A binder for this site has to satisfy two kinds of chemistry at once. The target, the reductase component of p-hydroxyphenylacetate 3-hydroxylase, presents aromatic and aliphatic side chains that call for a nonpolar partner, yet among them lie arginines, aspartates and backbone groups that are costly to bury without a polar one.

The target sequence is: MDTALPHDFVPDAENTRALRDAFGRFATGVTIVTTGSDTGGVAITANSFSSVSLDPPMVMWALAEDSNRYQAFKDAQHYAIHILRADQQDLAWKVVRDGTALNDLDLATNAHGVPLLSGCLARFECRQNAVYPGGDHKIILGEVLRAEIGTPGDALTFYCGNMGTL

The starting design, a 79-residue minibinder, is: GGYSKNLEFDEIIQDDVENLNKQGAFSKKQFEEQMYYIKKALYYKKKGDQKKFEYYKDKFFDVYFKYMKEYWARLAAQQ

In silico complex, binder last:
């Protein structure tokens, strides 16, 4: 949308770009979510991560129903969410390009066969707790089975359609 | 939260490249090359031609990673 002036609107099929622009005003981190498969694993780059609960420890993220990786994640009973460092921007885009991009990295796996990235700001190894409808996405609620806090550093962010650094 | 879509190859890529260009990341030729591949990829994505979509998507990422590596190196040298 190339509108320079503030405006309001009722969301509809004709203005989905405007709604995406409005959503983009909320800065987020960037994550890579992984799960195991018969062929080594599948990954997806996501900026929909949120913490949910400390007790029990819970997180959530959203999975697009039209993603070519939807089938790998919709019923994945175990997965891992990785909060990315600013210097992992290229990795984030490689996963956007190819959901099997991490398979060449010889990653360690956890006891449930989930590939694990190292060197991230944080990592959450999760069990699927619930899946809720969210329009064109599924909201995936997970229980955190194990967490890792990595070395401090700059975060990779997503804001107004851009990856950036915080 | 606010932006709930997974990062996928769509017009977000075009926005990213346009904003990076405004920040000085690309020469005019590098920017035009990337925009050509993005627009071709998006065109074939909308038409449902998966093979051509993947072709132009791959062409875009090949040059994007090259040009972004060069840009990050310039920024690092300015410390």
């Amino acid at each position: 949308m190339d509108t320079a002036l503030p405006h309001d609107f009722v969301p509809d099929a004709e203005n989905t770009r405007a709604l995406r622009d409005a959503f983009g005003r909320f800065a987020t981190g960037v994550t890579i979510v992984t799960t195991g498969s018969d062929t080594g694993g599948v990954a997806i780059t996501a900026n929909s991560f949120s913490s949910v609960s400390l007790d029990p420890p819970m997180v959530m993220w959203a999975l697009a129903e039209d993603s070519n990786r939807y089938q790998a994640f919709k019923d994945a009973q175990h997965y891992a969410i990785h909060i990315l460092r600013a210097d992992q921007q290229d990795l984030a885009w490689k996963v956007v390009r190819d959901g099997t991009a991490l398979n060449d990295l010889d990653l360690a796996t956890n006891a449930h066969g989930v590939p694990l990235l190292s060197g991230c700001l944080a990592r959450f190894e999760c069990r699927q707790n619930a899946v809720y409808p969210g329009g064109d996405h599924k909201i995936i609620l997970g229980e955190v089975l194990r967490a890792e806090i990595g070395t401090p550093g700059d975060a990779l962010t997503f804001y107004c359609g851009n990856m950036g650094t915080l | 939260g606010g932006y709930s879509k997974n990062l996928e190859f769509d017009e977000i890529i075009q926005d990213d490249v346009e904003n990076l260009n405004k920040q000085g990341a690309f020469s005019k030729k590098q920017f035009e090359e990337q925009m050509y591949y993005i627009k071709k990829a998006l065109y074939y994505k909308k038409k449902g031609d998966q093979k051509k979509f993947e072709y132009y998507k791959d062409k875009f990422f090949d040059v994007y990673f090259k040009y972004m590596k060069e840009y990050w190196a310039r920024l690092a040298a300015q410390q």

All structures and binding outcomes here come from computation, not from measurement.

In the starting model, the binder's N-terminal loop runs along the target's Ile44 and Thr45, its first helix lies by Phe158 and Asn162, and its third helix covers Trp93 and Arg97. Each mutant is made from the best design so far and compared with it.

The first mutant has tyrosine in place of both Ile12 and Asp62, and predicted affinity decreases. The binder's Ile12 had rested on the target's Phe158 and Gly161, while Asp62 formed a salt bridge with Arg97. The mutant cannot be placed reliably, so crowding and the lost charge are only possible explanations.

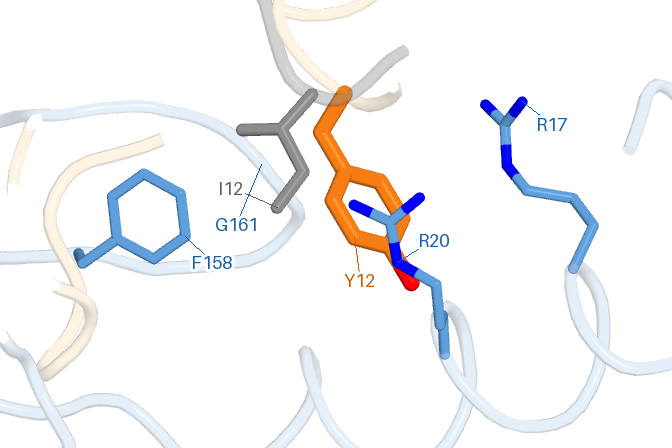
Tyrosine in place of Ile12, laid onto the earlier pose near Arg17, Arg20, Phe158 and Gly161, with the old side chain gray, the new one orange and target residues blue. Only one of the repeated predictions is pictured each time, with dashes for its possible hydrogen bonds; the text goes by what most predictions agree on, which may be fewer bonds.

Asparagine in place of both Asp16 and Phe61 is computed to be unfavorable. Asp16 only grazed the target, whereas Phe61 lay against the target's Trp93 and Arg97. No dependable pose emerges, but a small amide is plausibly a poor substitute for that ring.

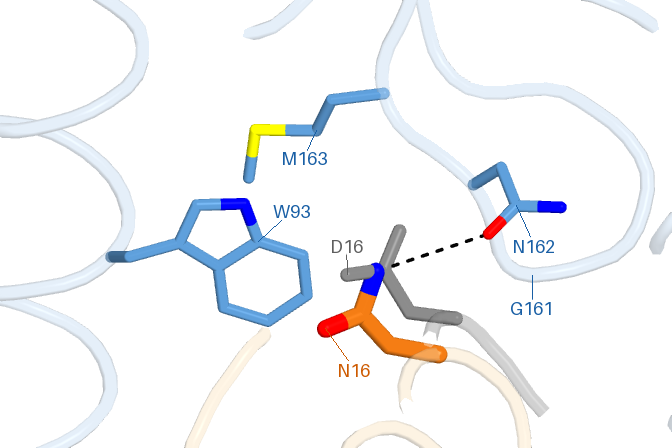
Asparagine in place of Asp16, with the target's Trp93, Gly161, Asn162 and Met163.

With asparagine in place of Asp16 and leucine in place of Asp58, predicted affinity is about unchanged. Leucine cannot keep Asp58's salt bridge to the target's Arg97, so that bridge may be dispensable, though the pose is uncertain. The result also casts suspicion on the loss of Phe61 in the previous mutant. The starting design stays.

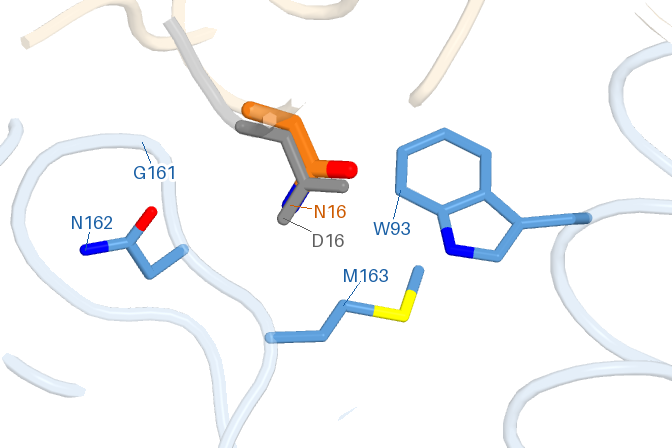
Asparagine in place of Asp16, beside the target's Trp93 and Gly161 to Met163.

Glycine in place of Ser4, together with leucine in place of Asp58, is expected to hurt. Ser4 had only brushed the target's Ser48, Ala62 and His137. Glycine might loosen the binder's loop, but there is no trustworthy pose to confirm it.

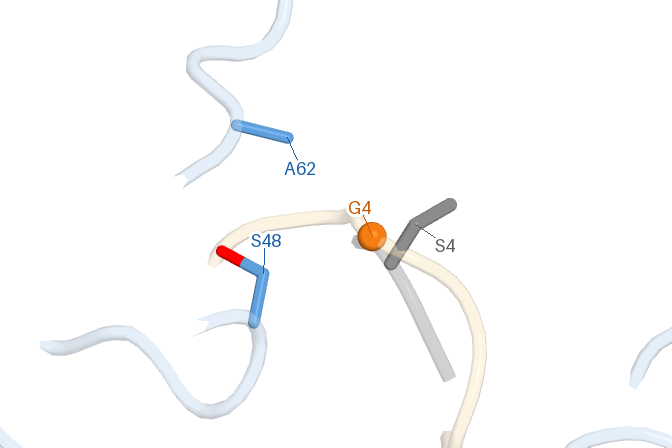
Glycine in place of Ser4, near the target's Ser48 and Ala62.

Leucine in place of Asp10 and tyrosine in place of Phe65 lower predicted affinity. One removes the acid that paired with the target's Arg20, and the other adds a hydroxyl to a ring that lay on Trp93 and Lys94. With the mutant's placement unresolved, either could be responsible.

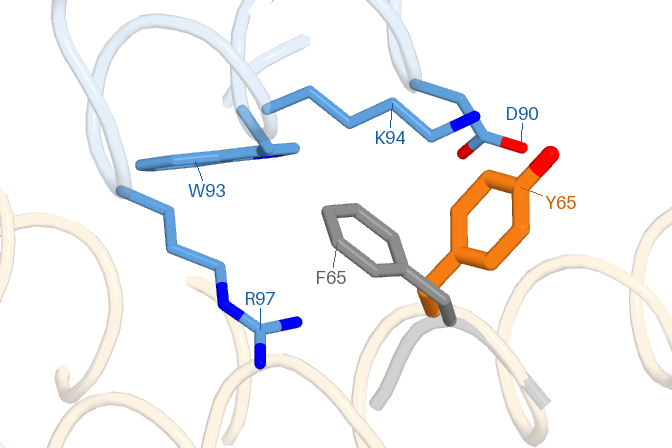
Tyrosine in place of Phe65, laid onto the earlier pose by the target's Asp90, Trp93, Lys94 and Arg97.

Valine in place of Ile12 and glutamate in place of Asp62 are computed to be unfavorable. Valine offers the target's Phe158 less surface, and glutamate shifts the charge that met Arg97. Even these conservative changes may disturb the fit, although the new contacts are unknown.

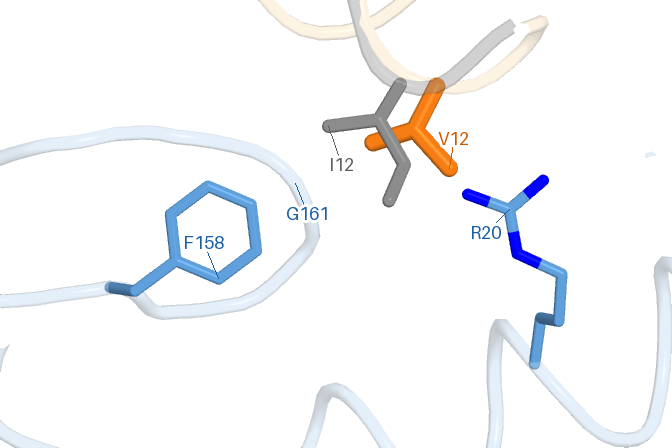
Valine in place of Ile12, laid onto the earlier pose near the target's Arg20, Phe158 and Gly161.

For asparagine in place of both Phe65 and Met68, predicted affinity decreases. Met68 had no persistent contact, so losing Phe65's cover over the target's Trp93 and Lys94 is the likelier cause. The pose is unsettled, and asparagines could also weaken the helix.

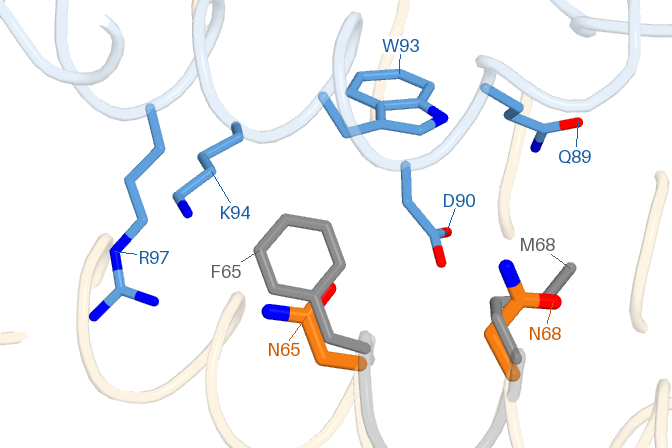
Asparagine in place of Phe65 and Met68, with the target's Gln89, Asp90, Trp93, Lys94 and Arg97.

Leucine in place of Phe61 with asparagine in place of Asp62 is expected to hurt. The target's Arg97 loses both an aromatic neighbor and an acidic partner, a reasonable explanation that the uncertain model cannot verify.

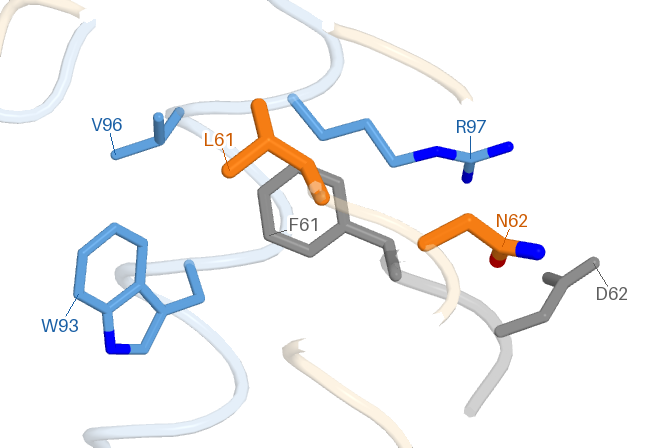
Leucine in place of Phe61 and asparagine in place of Asp62, by the target's Trp93, Val96 and Arg97.

With phenylalanine in place of Leu7 and tyrosine in place of Phe60, predicted affinity increases greatly. Leu7 touched the target's Thr45 and Phe158. Phe7 keeps those contacts and the backbone hydrogen bond to Thr45, while also reaching Ala46, Asn47, Trp93, Val96 and Met163. The ring appears to fill a largely nonpolar pocket that leucine left partly empty. Position 60 makes no steady contact in either form, which points to Phe7, though the two are not tested separately. Both mutations carry forward.

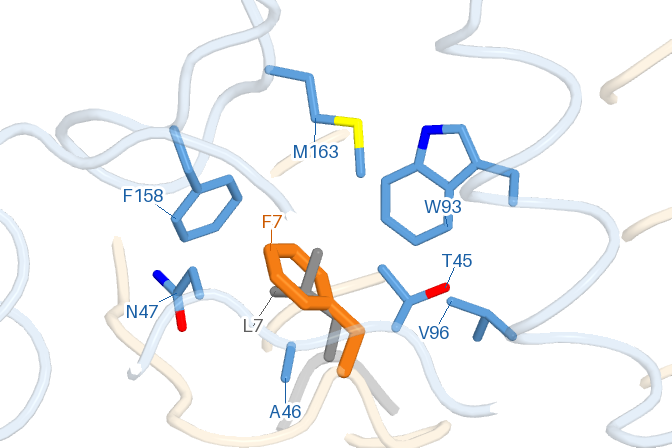
Phenylalanine in place of Leu7, among the target's Thr45, Ala46, Asn47, Trp93, Val96, Phe158 and Met163.

Glutamate in place of Ile12 and arginine in place of Trp72 leave predicted affinity roughly level. Glu12 abandons the target's Phe158 for a salt bridge with Arg20. Arg72 pairs with the target's Asp90, which tryptophan scarcely reached. Meanwhile, the binder's Phe7 loses touch with Trp93. Gains in charge pairing may be offset by lost packing, and neither mutation is kept.

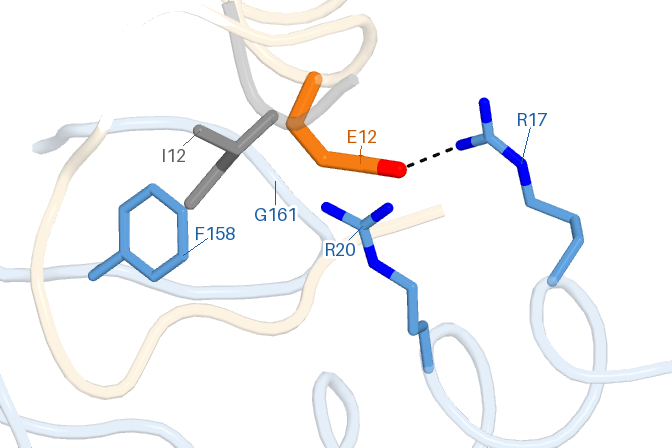
Glutamate in place of Ile12, with the target's Arg17, Arg20, Phe158 and Gly161.

Tyrosine in place of Asp16 and arginine in place of Glu18 are computed to be favorable. In the best design so far, Asp16 touched the target's Trp93 and hydrogen-bonded to the Met163 backbone. Tyr16 packs against both residues and hydrogen-bonds to Gln89 and Trp93, so a ring with a polar tip seems well suited here. Glu18 had no steady partner, and Arg18 sits near the target's like-charged Arg17, making it a less likely source of the gain. Both are retained.

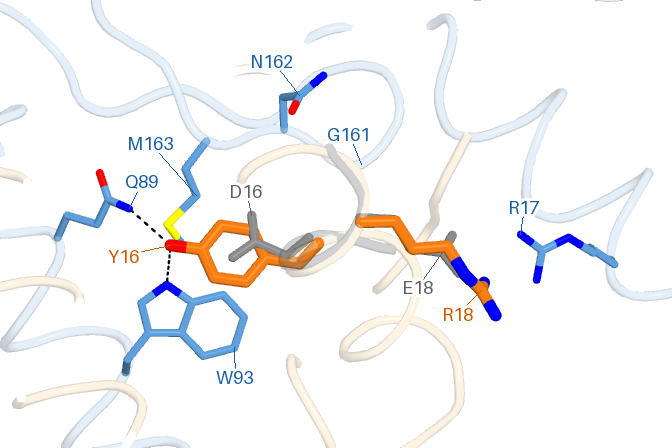
Tyrosine in place of Asp16 and arginine in place of Glu18, with the target's Arg17, Gln89, Trp93 and Met163.

Methionine in place of Ile12, paired with arginine in place of Trp72, is expected to help. Where isoleucine touched only the target's Phe158, the longer, flexible Met12 also reaches Trp93. Arg72 again forms its salt bridge with Asp90. The contrast with Glu12 suggests a preference for nonpolar packing at position 12, although the two mutants also differ at positions 16 and 18. This becomes the best design so far.

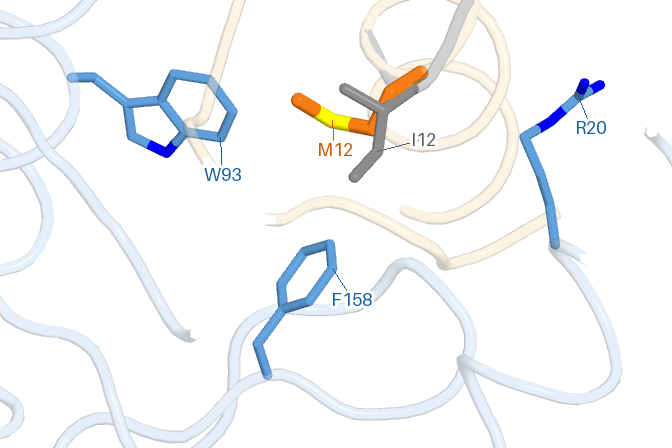
Methionine in place of Ile12, near the target's Arg20, Trp93 and Phe158.

Tyrosine in place of Ser4 and glutamine in place of Tyr16 reduce predicted affinity. Tyr4 adds contact with the target's Phe158, but Gln16 lacks tyrosine's hydrogen bonds to Gln89 and Trp93, bonding to the Met163 backbone instead. The binder's Met12 also swings from Trp93 and Phe158 toward Arg17 and Arg20. Either mutation could have disturbed the packing.

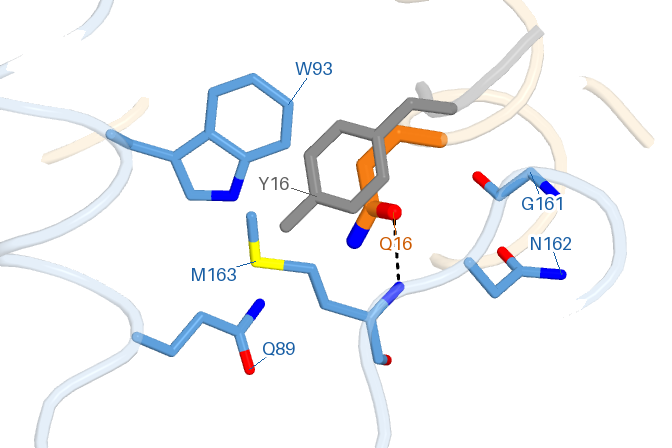
Glutamine in place of Tyr16, with the target's Gln89, Trp93 and Gly161 to Met163.

Aspartate in place of both Asn6 and Glu8 is computed to be unfavorable. Asn6 hydrogen-bonded to the backbone of the target's Ala62 and Ala64, while Asp6 makes only glancing contact, probably because a carboxylate cannot donate hydrogen bonds as an amide does. Glu8's bond to Ser67 gives way to an aspartate near the target's like-charged Asp66. Phe7 also loses its backbone bond to Thr45.

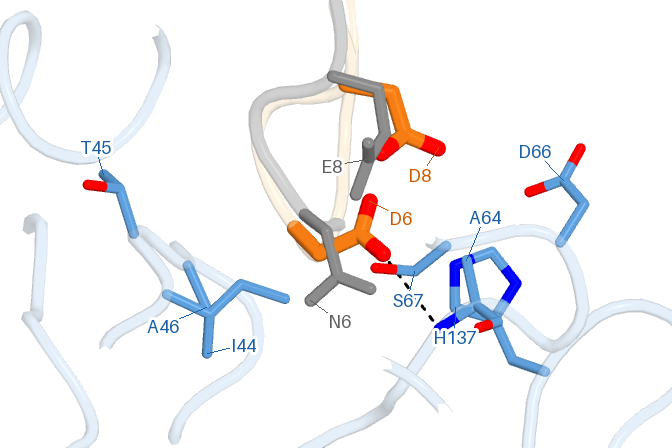
Aspartate in place of Asn6 and Glu8, with the target's Ile44, Thr45, Ala64, Asp66 and Ser67.

With serine in place of Asn6 and histidine in place of Tyr16, predicted affinity decreases. Ser6 keeps the bond to the target's Ala64 but loses Ala62 and the packing against Leu63. His16 still touches Trp93, without tyrosine's hydrogen bonds or its contact with Met163. Both side chains seem too short, and new backbone bonds from the binder's Lys5 to Ser48 apparently do not compensate.

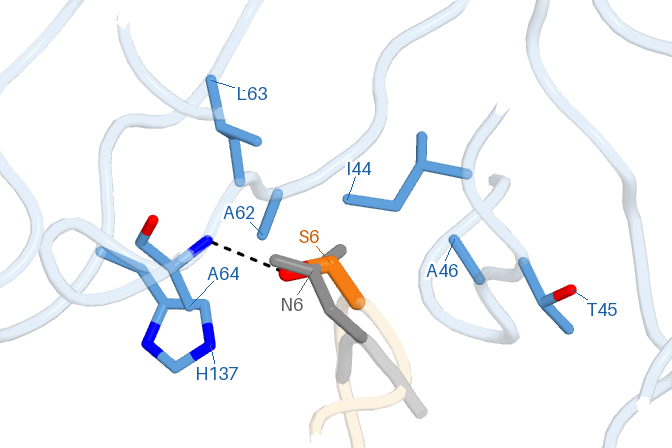
Serine in place of Asn6, with the target's Ile44, Ala62, Leu63 and Ala64.

The best design overall carries Phe7, Met12, Tyr16, Arg18, Tyr60 and Arg72. Its modelled interface is confident, and its predicted affinity is far above that of the start.

Its sequence is: GGYSKNFEFDEMIQDYVRNLNKQGAFSKKQFEEQMYYIKKALYYKKKGDQKKFEYYKDKYFDVYFKYMKEYRARLAAQQ

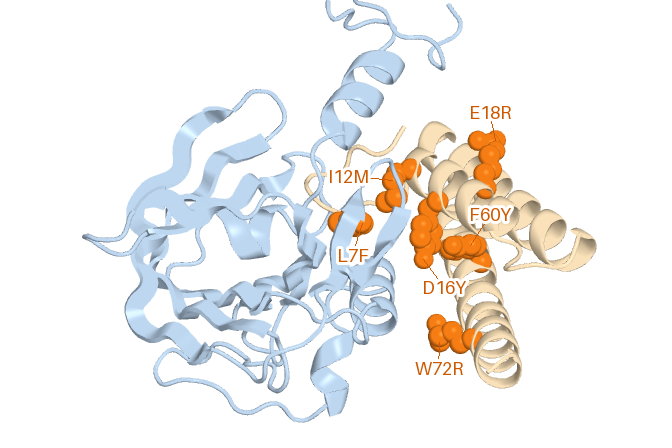
The final complex, with the target pale blue, the binder pale orange and side chains that differ from the start as orange spheres.

The predictions favor a binder that surrounds the target's Trp93 and Phe158 with well-fitted nonpolar side chains: phenylalanine at binder position 7, methionine at 12, and phenylalanines at 61 and 65. Tyrosine at 16 supplies both packing and hydrogen bonds, while Asn6 and Glu8 tie the loop to the target's Ala62, Ala64 and Ser67. Around the edge, the models pair Asp62 with the target's Arg97 and Arg72 with its Asp90, though extra salt bridges alone do not guarantee a predicted gain. Since the mutations came in pairs, individual assignments remain inferences, but the pattern argues against shrinking the aromatic residues, trading nonpolar packing for charge, removing the amide at position 6, or bringing an acid close to the target's Asp66.